# Side-chain substitutions in a minibinder against a Penicillium exonuclease domain-containing protein

The target was an exonuclease domain-containing protein from Penicillium.

Target sequence: MELQAAGTICAIAIDCEMVGVRNGRQALAFLSAINFLTGEVLISRYVNPSEEVLDWRYKFSGVTQGIMTSAVASGAAFRTWQEARDKLWEFMDDSTVLVGHSLQYDLEVLGISHAKVVDSAILTAETVYSSIPSTKPLTRNWGLKTLAKDFFGLEHTD

Starting binder sequence: SKEEREAREKKAAKKAAKEAIQEFAKRNNLKLNEEKMDEFLSTSDFFVVLYRLFKPEISSLLPFSDEELLRQFKNLVKILLRVAMK

No experimental measurements were used, and all structures and binding effects are computational predictions.

## The binder's fourth helix and central contacts

The first step put glutamine in place of the binder's Val83, which lay against the target's His101 and Leu144. Binding was expected to be stronger than that of the starting design, and this variant became the baseline. Gln83 kept the same neighbors. A longer, polar side chain may have suited the histidine, although no new hydrogen bond appeared to explain the gain.

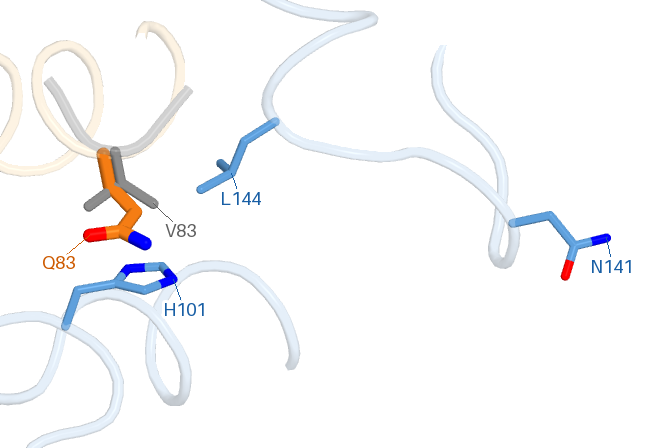
Glutamine in place of Val83 near target His101 and Leu144, with the old side chain in gray, the new one in orange and target residues in blue. Dashes in these pictures mark polar contacts in a single prediction; some don't hold up in repeat predictions, and the text doesn't count them.

The second step placed tyrosine at binder position 40, leucine at 46, tyrosine at 53 and valine at 79. Phe40 and Phe46 had shared the target's Leu138 and Leu147, Leu53 had touched target Glu126 and Thr127, and Ile79 had met target Phe36, Val99 and Gly100. Relative to the baseline, the set was predicted to strongly disfavor complex formation. The binder shifted, and Leu46 exchanged its former partners for target Leu123. New hydrogen bonds from Tyr53 to the target backbone apparently did not compensate for the disturbed hydrophobic packing.

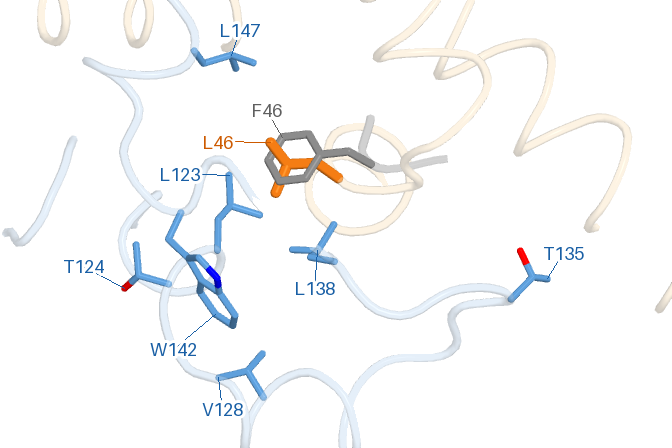
Leucine in place of Phe46, with target Leu123, Leu138, Trp142 and Leu147.

Next came valine in place of the binder's Phe40, leucine in place of Phe54, valine in place of Glu57 and aspartate in place of Ile79. Phe54 had rested on target Val118 and Leu123, Glu57 had grazed target Val117 and Val118, and Phe40 and Ile79 sat as before. Predicted affinity fell sharply. No reliable bound arrangement emerged, so new contacts could not be assigned. Removing two aromatic rings while bringing a charge to a nonpolar site was a plausible cause.

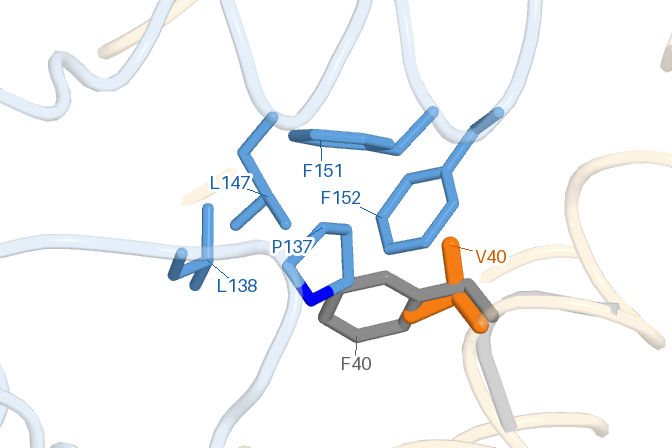
Valine in place of Phe40 near target Leu147, Phe151 and Phe152, with the variant overlaid on the earlier design's position.

## The third helix and the surfaces around it

The fourth step altered the binder's third helix, with arginine in place of Leu53, lysine in place of Glu57 and tyrosine in place of Leu61. Leu53 had contacted the target helix at Glu126 and Thr127, Glu57 had only skimmed the target, and Leu61 had lain on target Val97 and Lys116. Introducing these substitutions greatly increased computed affinity, and all three entered the baseline.

Tyr61 kept the leucine's partners, extended over target Val117 and Val118, and hydrogen-bonded to the Val117 backbone. Tyrosine can both cover a nonpolar strand and engage its backbone, which may have helped here. Arg53 set a positive charge beside target Glu126, while Lys57 remained marginal. Their separate contributions were not resolved.

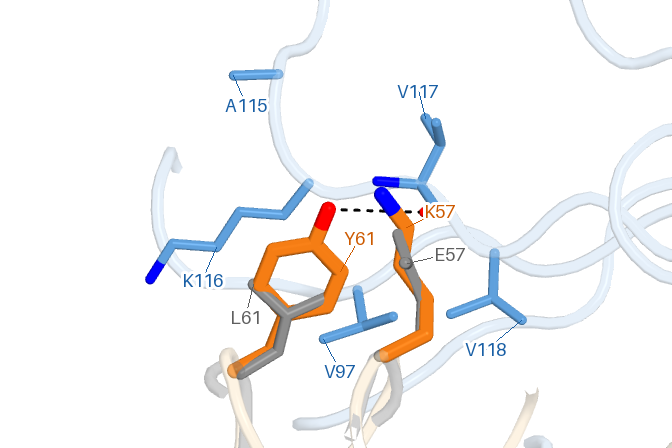
Tyrosine in place of Leu61 and lysine in place of Glu57, beside target Val97, Lys116, Val117 and Val118.

Phenylalanine was then tried in place of Asn75, a residue of the binder's fourth helix that touched the target's Phe36 and hydrogen-bonded to its backbone. In the model, this variant bound less tightly than the baseline. The ring reached target Ala13, Ile34 and Phe36 but could not make the hydrogen bond, and the binder's Ile79 lost contact with target Phe36 and Val99. The added bulk probably cost more than it supplied.

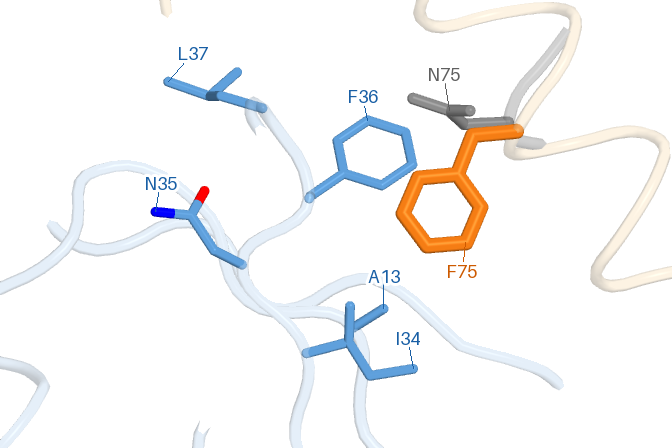
Phenylalanine in place of Asn75, with target Ala13, Ile34, Phe36 and Leu37.

## The Phe152 patch and the periphery

The sixth step put histidine in place of the binder's Leu32, leucine in place of Lys36, valine in place of Phe47 and lysine in place of Val49. Leu32 and Phe47 had both met target Phe152, Lys36 had brushed target Asp150 and Phe151, and Val49 had touched target Thr127. Introduced into the baseline, they produced a large predicted loss in binding. The binder moved, Lys49 made only glancing contact, and the other new residues held no stable contact. Loss of nonpolar cover over Phe152 may have contributed.

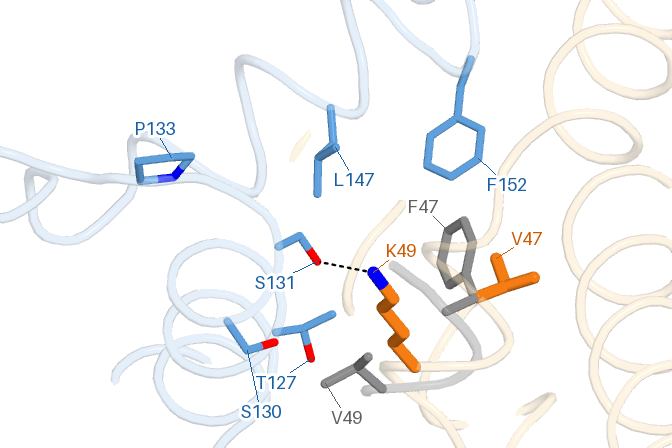
Lysine in place of Val49 and valine in place of Phe47, with target Thr127, Ser131 and Phe152.

The seventh step placed aspartate where the binder had Glu68, a fourth-helix residue without a consistent target partner. Binding was expected to be on par with the baseline, which was retained. Asp68 also stayed clear of the target, as might be expected when an acidic side chain outside the interface is merely shortened.

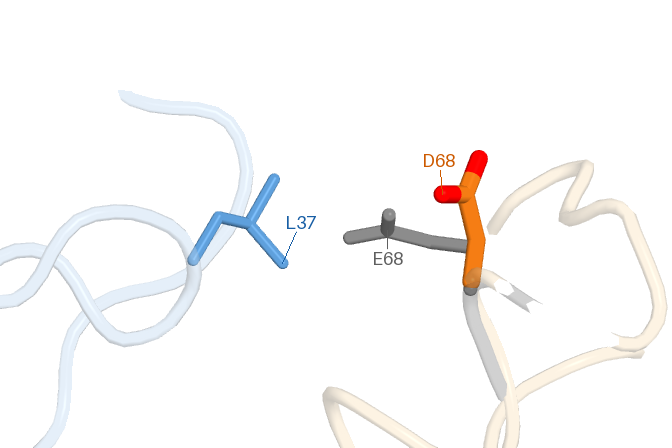
Aspartate in place of Glu68, with target Leu37.

The following variant had isoleucine in place of the binder's Leu30, leucine in place of Phe47, asparagine in place of Leu81 and glutamate in place of Met85. Phe47 and Leu81 had contacted target Phe152, while Leu30 and Met85 had lain along the target's Leu154 to His156 stretch. Relative to the baseline, these changes seemed in the model to strongly disfavor the complex. The binder shifted and the backbone hydrogen bond between its Lys31 and target Glu155 disappeared. Of the new residues, only Leu47 still grazed the target, at Phe151. Polar side chains were probably ill suited to this largely hydrophobic patch.

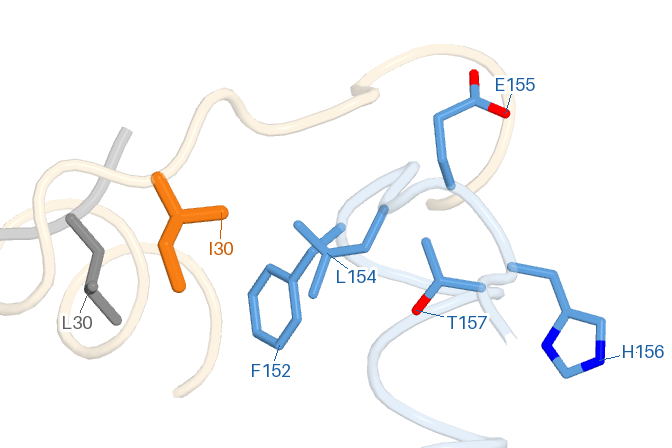
Isoleucine in place of Leu30, with target Phe152, Glu155 and His156.

In the ninth step the binder received tyrosine in place of Ile21, methionine in place of Lys57 and arginine in place of Ile79. The old residues had, respectively, touched target Phe152, skimmed target Val117 and Val118, and rested on target Phe36, Val99 and Gly100. Computed affinity dropped steeply. The binder was repositioned, with Tyr21 hydrogen-bonding to the target's Phe36 backbone, Met57 meeting target Ala121 and Thr124, and Arg79 forming a salt bridge with target Glu126. The arginine may have been unable to occupy the isoleucine's nonpolar site.

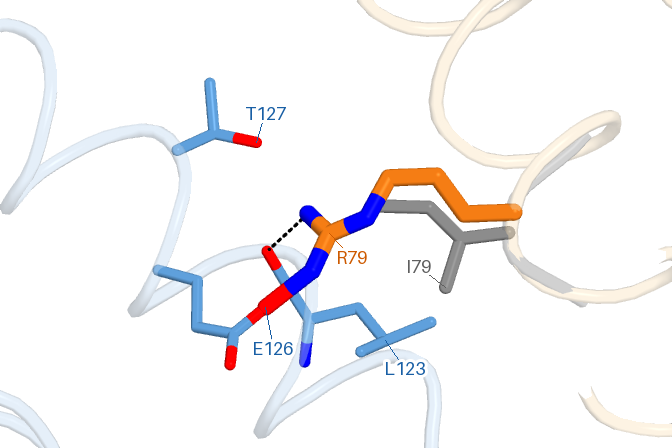
Arginine in place of Ile79 near target Leu123, Glu126 and Thr127, with the old binder overlaid on the new arrangement.

## The Phe36 loop, the Leu144 surface and their neighbors

The tenth step put asparagine in place of the binder's Phe40, valines in place of Leu76 and Leu80, and lysine in place of Gln83. On the target, Phe40 had covered Leu147, Phe151 and Phe152, Leu76 had met Ser120 and Leu123, Leu80 had met Thr124 and Leu144, and Gln83 had touched His101 and Leu144. Introducing the set markedly decreased predicted affinity. Asn40 kept only target Phe151, Val76 touched target Phe36 instead of its former partners, and positions 80 and 83 both lost target Leu144. A salt bridge from Lys83 to target Asp15 apparently could not offset the reduced packing.

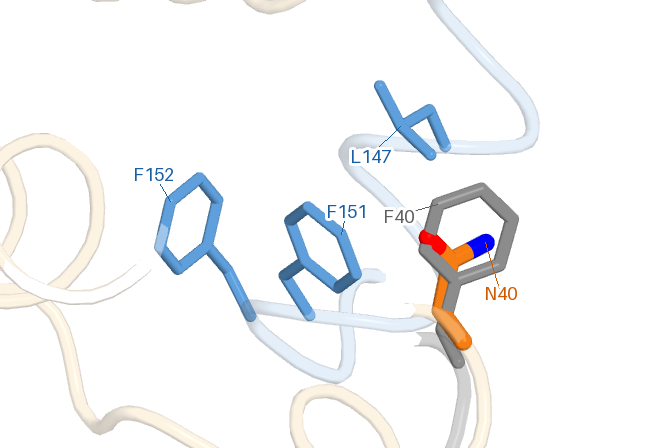
Asparagine in place of Phe40, with target Leu147, Phe151 and Phe152.

Lysine in place of the binder's Gln83 was next combined with isoleucine in place of Leu80 and lysine in place of Gln72. Gln72 had contacted target Phe36 and Leu37, and the other two had shared target Leu144. The model suggested that this variant bound far less tightly than the baseline. Lys72 kept the same partners, Ile80 met target Ser120 and Leu144, and Lys83 again paired with target Asp15 while leaving Leu144. These modest changes did not explain so large a loss, though partly burying charged lysines may have been costly.

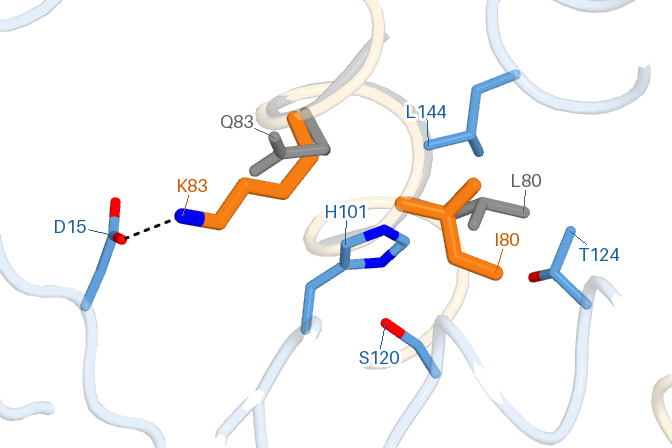
Isoleucine in place of Leu80 and lysine in place of Gln83, with target Asp15, His101, Ser120 and Leu144.

The twelfth step tested tyrosine in place of Asn75, the binder residue hydrogen-bonded to the target's Phe36 backbone. Introduced into the baseline, it produced a large loss in computed binding. Tyr75 still touched Phe36, but its hydroxyl did not restore the bond. As with phenylalanine, the binder's Ile79 lost target Phe36 and its Tyr61 stopped packing against target Val117, suggesting that a ring here unsettled the surrounding interface.

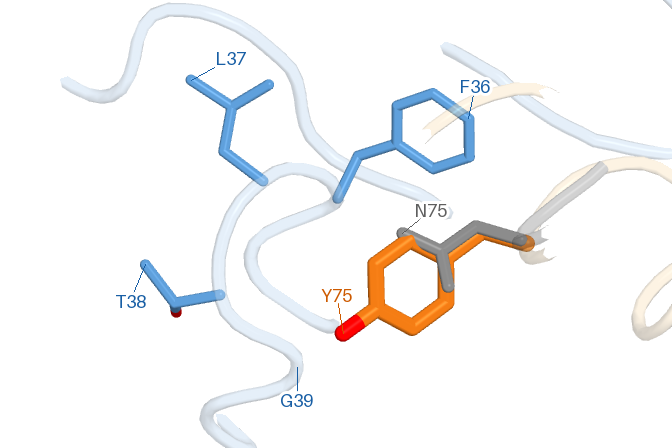
Tyrosine in place of Asn75, with target Phe36 and Leu37.

Glutamine was then placed at the binder's Asn33, a loop residue whose backbone hydrogen-bonded to that of target Phe152. Expected binding was about equal to that of the baseline, and the substitution was not kept. Gln33 preserved the bond and added a contact with target Gly153. An interaction between main chains presumably depended little on side-chain length.

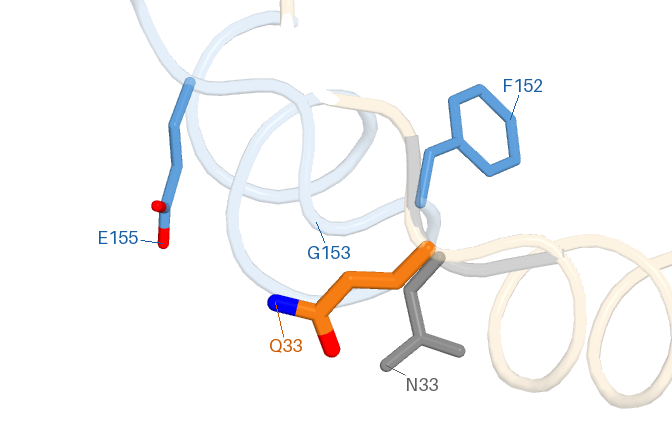
Glutamine in place of Asn33, with target Phe152, Gly153 and Glu155.

The fourteenth step put leucine in place of the binder's Phe64, alanine in place of Gln72, phenylalanine in place of Leu76 and isoleucine in place of Leu80. Phe64 and Gln72 had both touched target Leu37, Leu76 had met target Ser120 and Leu123, and Leu80 had met target Thr124 and Leu144. Relative to the baseline, the combination was predicted to favor complex formation, and all four substitutions were carried forward.

Phe76 spanned the target's Phe36, Val99, Val118, Asp119, Ser120 and Leu123, and Ile80 added target Ser120 to the leucine's partners. Leu64 and Ala72 gave up target Leu37. Elsewhere, the binder's Phe24 and Leu30 settled against target Phe152. Better filling of the space around position 76 was a plausible source of the gain, although no variant isolated it.

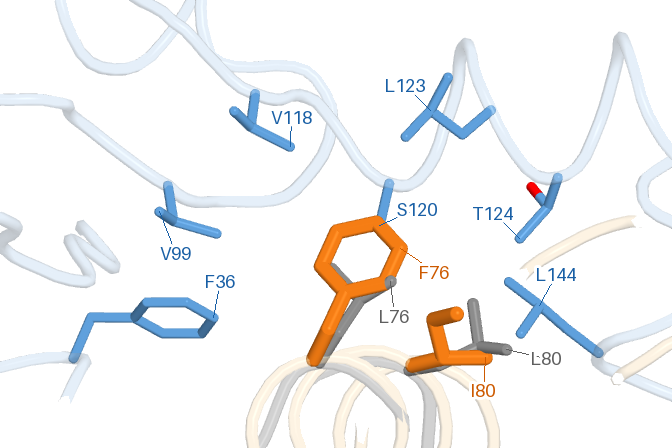
Phenylalanine in place of Leu76 and isoleucine in place of Leu80, with target Phe36, Val99, Ser120, Leu123 and Leu144.

## Hydrophobic contacts across the interface

Valine was next introduced on its own in place of the binder's Phe40, which now contacted target Leu147 and Phe151. Predicted affinity stayed roughly level, and the baseline kept phenylalanine. Val40 retained only Phe151. The ring thus seemed dispensable in this background, perhaps because other binder residues covered the same patch, which cautioned against blaming position 40 for the earlier combined losses.

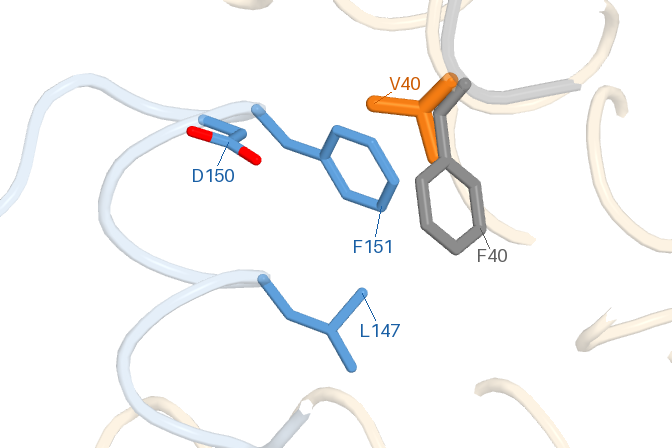
Valine in place of Phe40, with target Leu147, Asp150 and Phe151.

The sixteenth step put asparagine in place of the binder's Phe54, leucine in place of Ala72, methionine in place of Ile79 and glutamate in place of Lys86. The first three had all touched target Phe36, and Lys86 had formed salt bridges with target Asp15 and Glu17. Introducing these changes greatly decreased modelled affinity. Leu72 gained target Leu37, but Asn54 only grazed target Leu123, Met79 kept only target Val99, and Glu86 lost the salt bridges. Thinner hydrophobic packing and a negative charge near acidic residues could both have contributed.

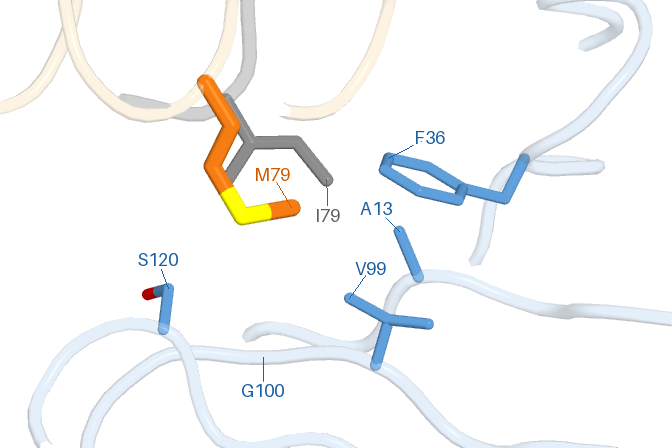
Methionine in place of Ile79, with target Phe36, Val99 and Gly100.

Another step put aspartate in place of the binder's Lys36, glycine in place of Phe46, and glutamines in place of Leu62 and Met85. On the target, these had respectively contacted Asp150, the Thr127 and Val128 pair, Val97, and Phe152. The resulting variant was predicted to bind less tightly than the baseline and was set aside. Asp36 hydrogen-bonded to target Thr139 and Gln62 to the backbone of target Ser95, but Gly46 scarcely reached the target and Gln85 had no stable partner. The new polar bonds probably did not repay the lost nonpolar contact, and glycine may also have loosened the binder's third helix.

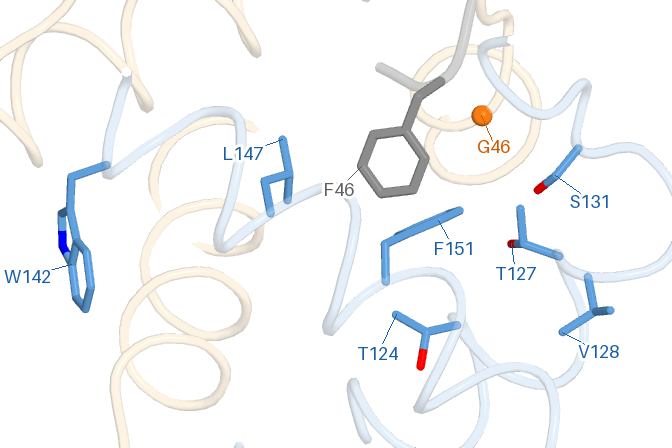
Glycine in place of Phe46, with target Thr127, Val128 and Leu147.

## What the predictions favored

The best design was the baseline established in the fourteenth step, carrying Arg53, Lys57, Tyr61, Leu64, Ala72, Phe76, Ile80 and Gln83. Its interface was modelled with confidence, and its predicted binding was far stronger than that of the starting design.

Final binder sequence: SKEEREAREKKAAKKAAKEAIQEFAKRNNLKLNEEKMDEFLSTSDFFVVLYRRFKPKISSYLPLSDEELLRAFKNFVKIILRQAMK

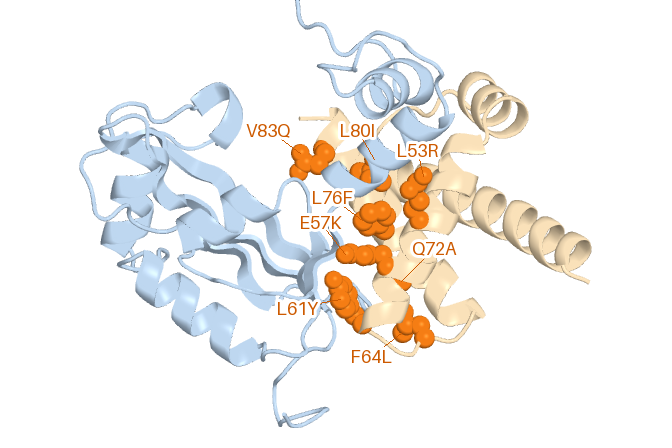
The whole final complex, with the target in pale blue, the binder in pale orange and the side chains that differ from the start as orange spheres.

The predictions favored a mainly hydrophobic interface. The binder's Phe54, Phe76, Ile79 and Ile80 covered the target surface formed by Phe36, Val99, Val118, Leu123 and Leu144. A second group, including binder Leu32, Phe47, Leu81 and Met85, covered target Phe151 and Phe152, where valine was tolerated at binder position 40. Support for most of these choices came from combined substitutions, so individual requirements remained inferences.

Polar groups were favored where they had a suitable partner. The binder's Asn75 bonded to the target's Phe36 backbone and Tyr61 to its Val117 backbone, while Arg53 formed a salt bridge with target Glu126, and Lys86 with target Asp15 and Glu17. Glutamine was preferred to valine at binder position 83, beside target His101.

The predictions argued most directly against aromatic rings at binder position 75. Less directly, they disfavored combinations that brought charge to position 79, lysine to 83 or glutamate to 86, or that stripped nonpolar side chains from either hydrophobic patch, even when new hydrogen bonds or salt bridges formed in exchange.